# Tuning a Minibinder Against an NlpC/P60 Family Protein

Target, an NlpC/P60 family protein: MSVRKILATLLFQSLLAAPVVAGPALLDPEPVEPAPVQARLACGLKVLKTARSFLGTPYVWGGVTTRGFDCSGYVQAVMKMNGFQVPRLADVQFAKSHKVKYKDLQPGDMVFFSTYLPGASHCGFYLGDGEFIHASSAGKKVMISQMRDGYYRNRFVGGGRPEGWTES

Starting minibinder: DEEEEKEYKKQKKSMEKQMEKRRKKVHKLFKKNPESEEYKEALKNVQELRKQMGEAHQEYLENQ

Modelled complex:
Amino acid sequence: MSVRKILATLLFQSLLAAPVVAGPALLDPEPVEPAPVQARLACGLKVLKTARSFLGTPYVWGGVTTRGFDCSGYVQAVMKMNGFQVPRLADVQFAKSHKVKYKDLQPGDMVFFSTYLPGASHCGFYLGDGEFIHASSAGKKVMISQMRDGYYRNRFVGGGRPEGWTES
Amino acid sequence: DEEEEKEYKKQKKSMEKQMEKRRKKVHKLFKKNPESEEYKEALKNVQELRKQMGEAHQEYLENQ
């Protein structure tokens, strides 16, 4: 069996089998909270489900609706549909986000690039496996691109998690 | 209709050309001095045009 299956089983049994014991077991076990990593990942996967539903939607400068998005309008719309408030502009989205290094990216994290303007001027969502989904001006639509593509790799600014990830 | 679509596409192309010019100005001023008032104003002008482009698209959709 893989190490992941063993760890998941132990965590599940540990959470159920390790109540706080202070003499007779007169108290119900405390509710099990998901680990912070697991809760963050579940949130990210819900965001990505919404993000993927707009594949092919046209790119429109200044667009913020399901009929056309620009890059940060796409991120803002997807986040809003998942109950998270993020700023309108990519550079402000990055500035207000909790920073995530490339090696620590998880599916659903925002990713930022320096493209048509200096600084964090382009953005999208990390899908995992070196892919991200974004509204691309060059591609004229919401599409999936590769993080290791030389253009995007050379322009990567950082990853981010919005404050809405924790609470709204 | 087809006349509204032709007019929107003409407007969009014009605004895209203006966007390209404004983006080049931003990059030039950033390289010179990113703390300058000229840079900050050029950046604001890009964001204003982007907003106008979004509004033009929305107006086009409402007329369909």

All structures and binding changes described here were computed, and none was measured in the lab.

## Round 1: R50Q

Arg50, in the binder's second helix, formed a salt bridge with target Asp70, hydrogen-bonded to Tyr116 and lay against Trp61, with the like-charged Arg88 nearby. R50Q was predicted to leave the binder holding the target less tightly.

Gln50 made only a hydrogen bond to Asp70. Removing the charge near Arg88 apparently did not repay the loss of the salt bridge and the aromatic contacts. The starting sequence remained the working design.

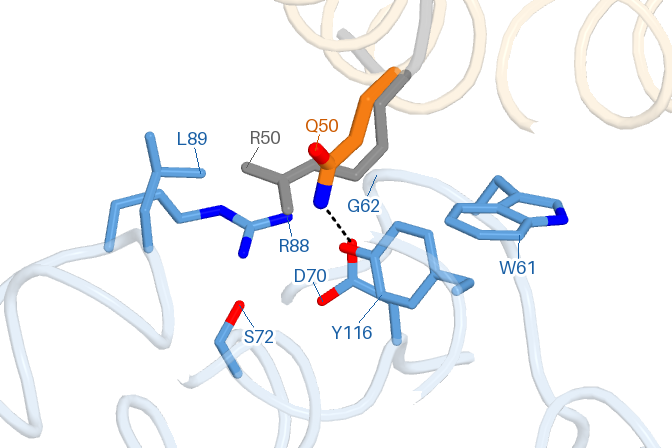
R50Q near target Trp61, Asp70, Arg88 and Tyr116, with the old side chain gray, the new one orange and target residues blue. The close-ups each come from a single predicted structure, whose polar contacts are dashed; only those that persist from model to model count as bonds in the text.

## Round 2: V26L/L43T/V46I

Binder Val26, in the first helix, and Leu43 and Val46, in the second, all touched target Leu117, and Val26 also reached Pro118. The triple mutant was expected to bind far less avidly than the working design.

It could not be placed reliably on the target. Larger side chains at 26 and 46 may have crowded Leu117, or threonine may have been too small and polar to cover it.

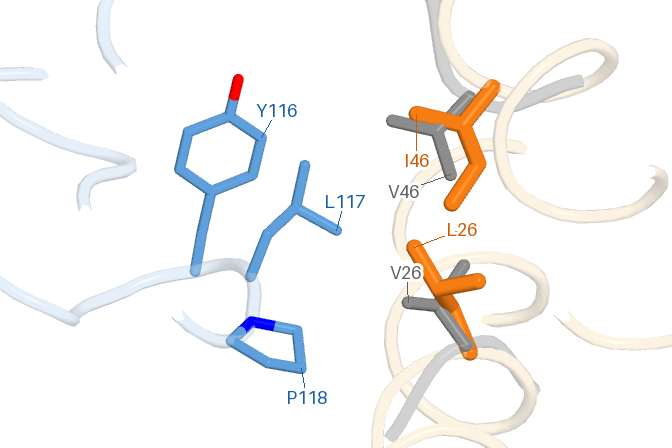
V26L and V46I, overlaid on the earlier pose, beside target Tyr116, Leu117 and Pro118.

## Round 3: M19W/R23F/Y39I

Binder Met19 rested on target Trp61 and Arg23 on Tyr116, while Tyr39 only grazed Pro118. Relative to the working design, these mutations made a much poorer predicted binder.

No dependable binding mode emerged. Aromatic rings can pair well, but they need room and the proper angle, which the new rings may have lacked.

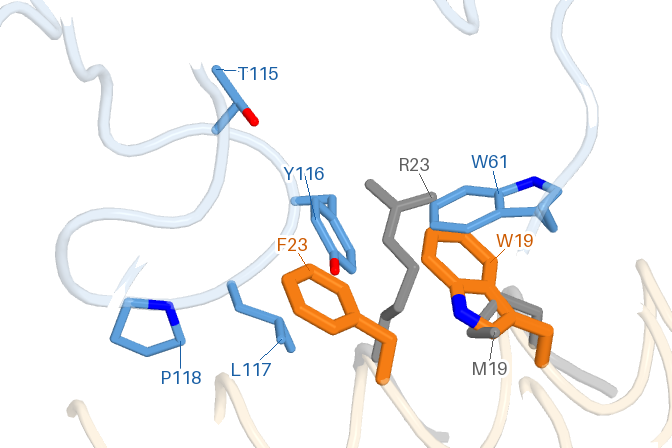
M19W and R23F, overlaid on the earlier pose, near target Trp61 and Tyr116.

## Round 4: M19F/Q47H/H57N

Binder Met19, Gln47 and His57 contacted target Trp61, Leu89 and Val60, respectively. Next to the working design, this variant was predicted to bind far worse.

Its position on the target was uncertain. A second ring at 19 had now accompanied a large loss, hinting that flexible methionine fitted Trp61 better, though neither ring was tested alone.

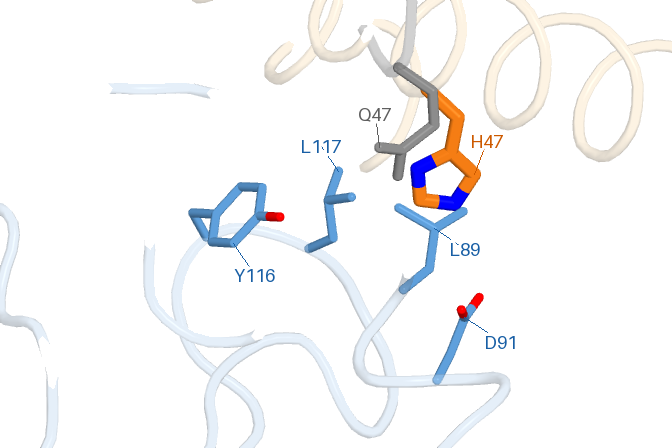
Q47H near target Leu89, Tyr116 and Leu117.

## Round 5: L61K

Leu61, near the binder's C-terminus, leaned against target Arg67. With lysine there, binding was computed to be much worse.

The model found no convincing complex. Leucine can nestle against the hydrocarbon part of an arginine, whereas lysine brings a positive charge of its own, so repulsion was a plausible cause.

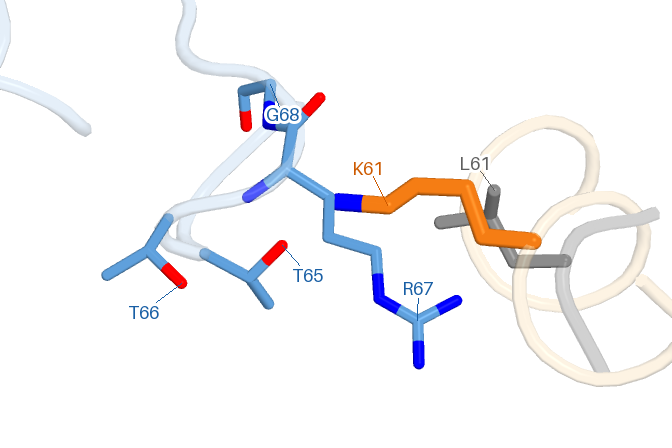
L61K, overlaid on the earlier pose, near target Thr65 and Arg67.

## Round 6: R23Y/F30M/V46T

Binder Arg23, Phe30 and Val46 met consecutive target loop residues: Tyr116, Pro118 and Leu117, respectively. In the prediction, this mutant looked like a large step backward.

Its placement was too doubtful for contacts to be read. Losing a ring against the proline or putting a hydroxyl beside the leucine could each have weakened this nonpolar patch, and Tyr23 may also have contributed.

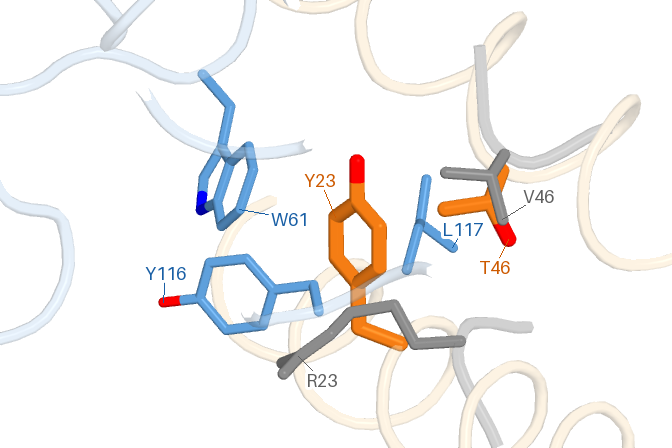
R23Y and V46T near target Trp61, Tyr116 and Leu117.

## Round 7: Q47A/R50Q/H57Y

Binder Gln47 touched target Leu89, Arg50 held the salt bridge to Asp70, and His57 sat against Val60. Together, the mutations left predicted binding about as tight as before.

Ala47 still reached Leu89, and Gln50 touched Trp61 and hydrogen-bonded to Asp70. Tyr57 kept Val60 and extended to target Arg67, hydrogen-bonding to its backbone. Target Leu117 gained binder Arg23 as a neighbor but lost Leu43 and Val46. Since R50Q alone had hurt, the other mutations probably compensated, perhaps through the tyrosine's longer reach. The working design stayed unchanged.

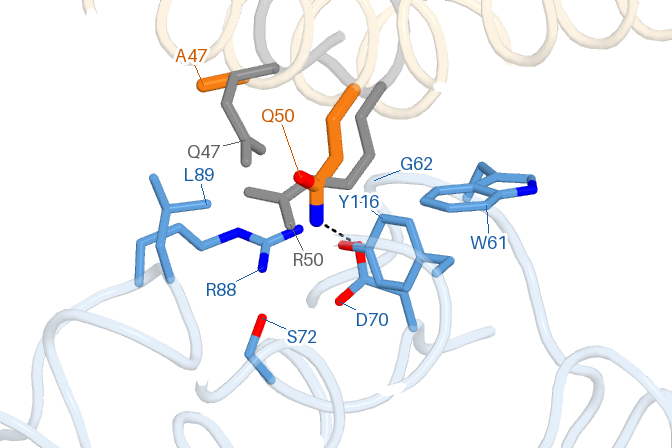
R50Q and Q47A near target Trp61, Asp70, Arg88 and Leu89.

## Round 8: R23V/R50Y/M53V

Binder Arg23 lay along target Tyr116, Arg50 paired with Asp70, and both Arg50 and Met53 touched Trp61. The variant was expected to bind much less avidly than the working design.

It settled into no trustworthy pose. Tyrosine could not supply the salt bridge, and valine at 53 may have fallen short of Trp61, but the individual effects could not be separated.

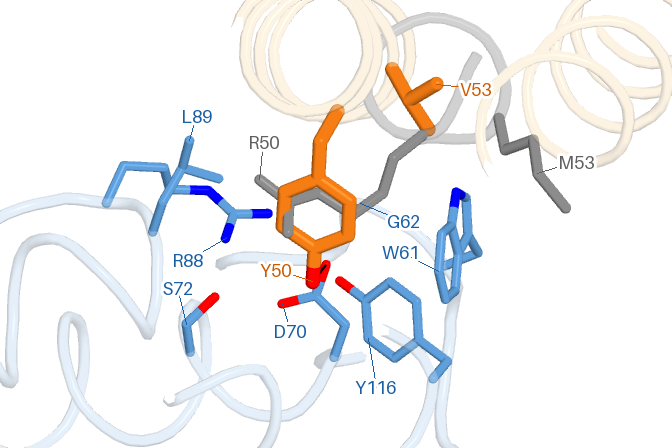
R50Y and M53V near target Trp61, Asp70 and Tyr116.

## Round 9: R23K

This mutation exchanged the binder arginine beside target Tyr116 for another positive residue. Relative to the working design, it made a far poorer predicted binder.

With no reliable pose, the contacts offered no explanation. Keeping the charge was evidently not enough to preserve the predicted fit.

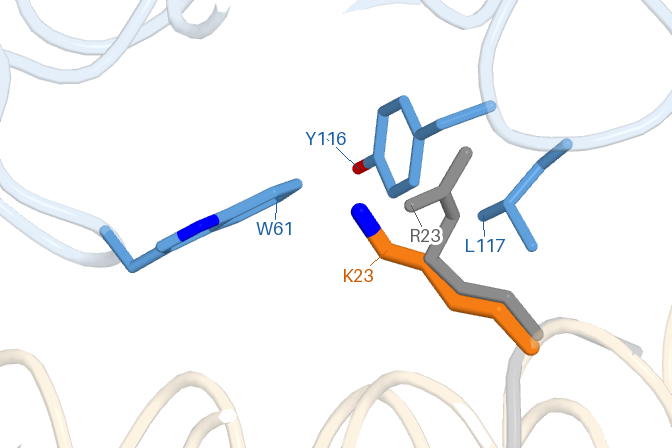
R23K, overlaid on the earlier pose, near target Trp61, Tyr116 and Leu117.

## Round 10: R23K/V46I/R50Y

The replaced binder residues, Arg23, Val46 and Arg50, engaged target Tyr116, Leu117 and Asp70, respectively. Next to the working design, the variant bound far worse in the model.

Its docking was uncertain. R23K alone had already caused a large loss, so little could be learned about the other mutations.

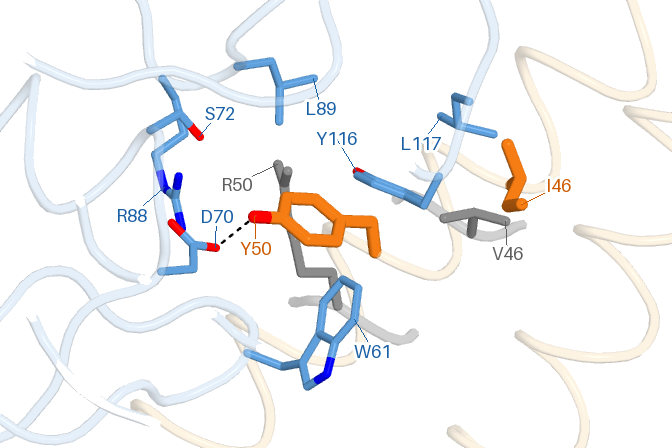
R50Y and V46I near target Trp61, Asp70, Tyr116 and Leu117.

## Round 11: R23K/M53G/L61E

Binder Arg23 touched target Tyr116, Met53 covered part of Trp61, and Leu61 met Arg67. With these mutations, binding was predicted to be much weaker.

No credible complex formed. Glutamate might in principle attract Arg67, but any benefit was hidden beside R23K and a glycine, which removed a side chain from Trp61 and tends to destabilize helices.

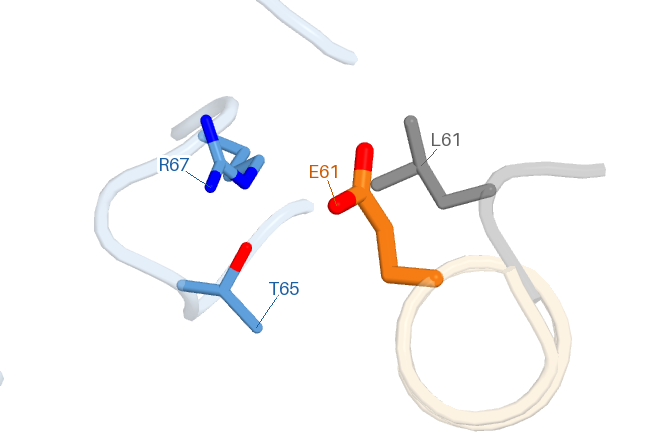
L61E near target Thr65 and Arg67.

## Round 12: M53W

Met53, in the binder's second helix, sat against target Trp61. The tryptophan mutant looked like a major step backward in predicted binding.

The model could not seat it with confidence. Binder Met19, Arg50 and Gly54 already surrounded Trp61, so a bulky, rigid ring may not have fitted where methionine could bend.

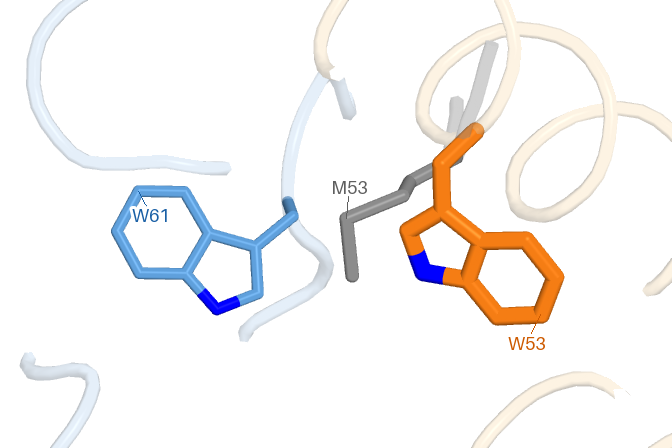
M53W, overlaid on the earlier pose, beside target Trp61.

## Round 13: H27W

His27, in the binder's first helix, hydrogen-bonded to the backbone of target Tyr116 and touched Leu117 and Pro118. H27W was predicted to leave the binder holding the target more tightly.

Trp27 kept all of those interactions and also rested against Tyr116. Like histidine, tryptophan has a ring NH that can donate a hydrogen bond, and its broader face probably covered more of this loop. The variant became the working design.

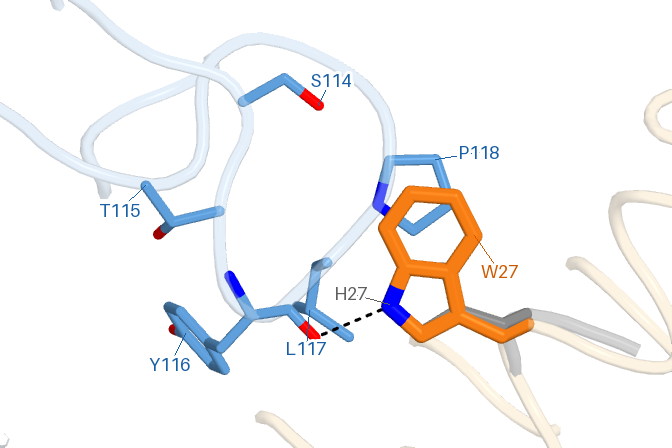
H27W against target Tyr116, Leu117 and Pro118.

## Round 14: E16H/R23V/R50K

In the working design, binder Glu16 only brushed target Trp61, while Arg23 touched Tyr116 and hydrogen-bonded to its backbone. Arg50 contacted Trp61, paired with Asp70 and hydrogen-bonded to Ser72 and Tyr116. The triple mutant was expected to bind more avidly than the working design.

His16 now lay against Trp61, and Val23 kept contact with Tyr116 without the hydrogen bond. Lys50, still near Arg88, retained Trp61 and the salt bridge but gave up the bonds to Ser72 and Tyr116. Better cover of Trp61 may have helped, though no mutation could be credited alone. Position 23 evidently needed no positive charge in this setting. All three mutations joined H27W in the working design.

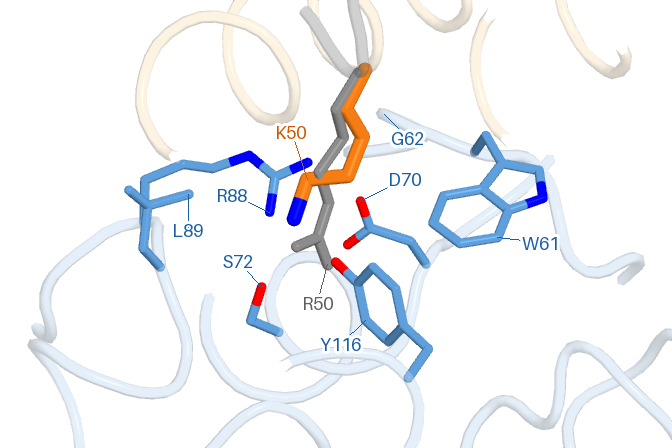
R50K near target Trp61, Asp70, Ser72, Arg88 and Tyr116.

## Round 15: K50Q

Binder Lys50 paired with target Asp70 and touched Trp61, close to Arg88. Relative to the working design, K50Q made a poorer predicted binder.

As in the first round, glutamine made only a hydrogen bond to Asp70. The repetition suggested that a long, positive side chain was worth having despite Arg88, and Lys50 stayed.

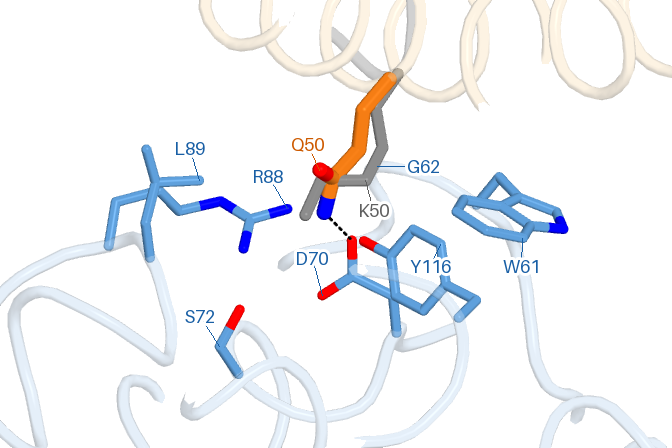
K50Q near target Trp61, Asp70 and Arg88.

## Round 16: W27M/Y39W/L61F

Binder Trp27 spanned target Tyr116 through Pro118, Tyr39 skimmed Pro118, and Leu61 met Arg67. Next to the working design, this variant was predicted to bind far worse.

Met27 kept Leu117 and Pro118 but lost Tyr116, including the backbone hydrogen bond. Trp39 made fuller contact with Pro118, and Phe61 still met Arg67. Binder Val46 parted from Leu117, and Lys50 was no longer near Arg88. Given the earlier gain from H27W, losing that tryptophan was a likely contributor. These mutations were dropped.

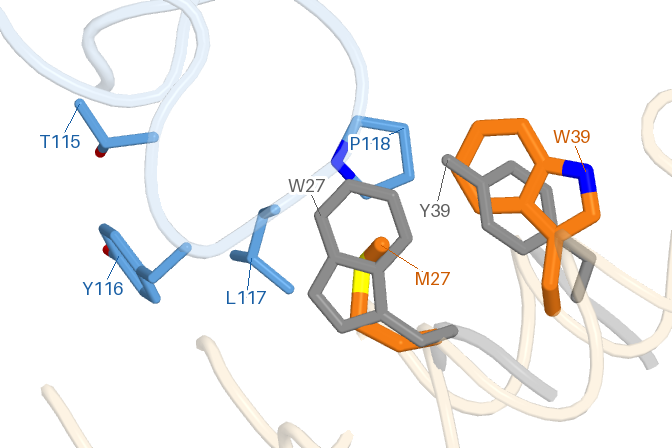
W27M and Y39W near target Tyr116, Leu117 and Pro118.

## What the Target Wanted

The best design came from round 14 and carried E16H/R23V/H27W/R50K. It was predicted to bind far better than the starting sequence, with a confidently modelled interface.

Final sequence: DEEEEKEYKKQKKSMHKQMEKRVKKVWKLFKKNPESEEYKEALKNVQELKKQMGEAHQEYLENQ

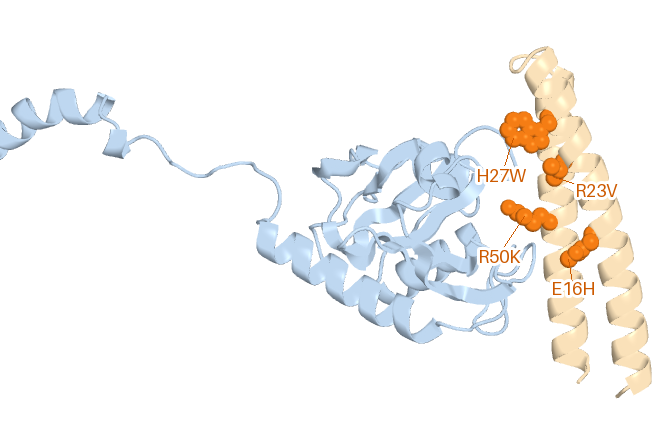
The final complex, with the target pale blue, the binder pale orange and side chains that differ from the start as orange spheres.

The predictions favored close cover of two target loop patches. At Tyr116 through Pro118, the clearest gain came from binder Trp27, a broad ring that also hydrogen-bonded to the backbone. Nonpolar Val23, Val26, Phe30, Leu43 and Val46 surrounded it. Around target Trp61, the favored arrangement had binder His16, flexible Met19 and Met53, and a backbone hydrogen bond from Gly54.

Binder position 50 did best with a long, positive side chain that reached both target Asp70 and Trp61. At the edges, binder Gln47, His57 and Leu61 met target Leu89, Val60 and Arg67.

The single mutations the predictions disfavored were glutamine at 50, tryptophan at 53, and lysine at 23 or 61. Rings at 19 or 23 and replacements around target Leu117 at binder positions 26, 43 and 46 fared badly only in combinations, so those warnings were less certain.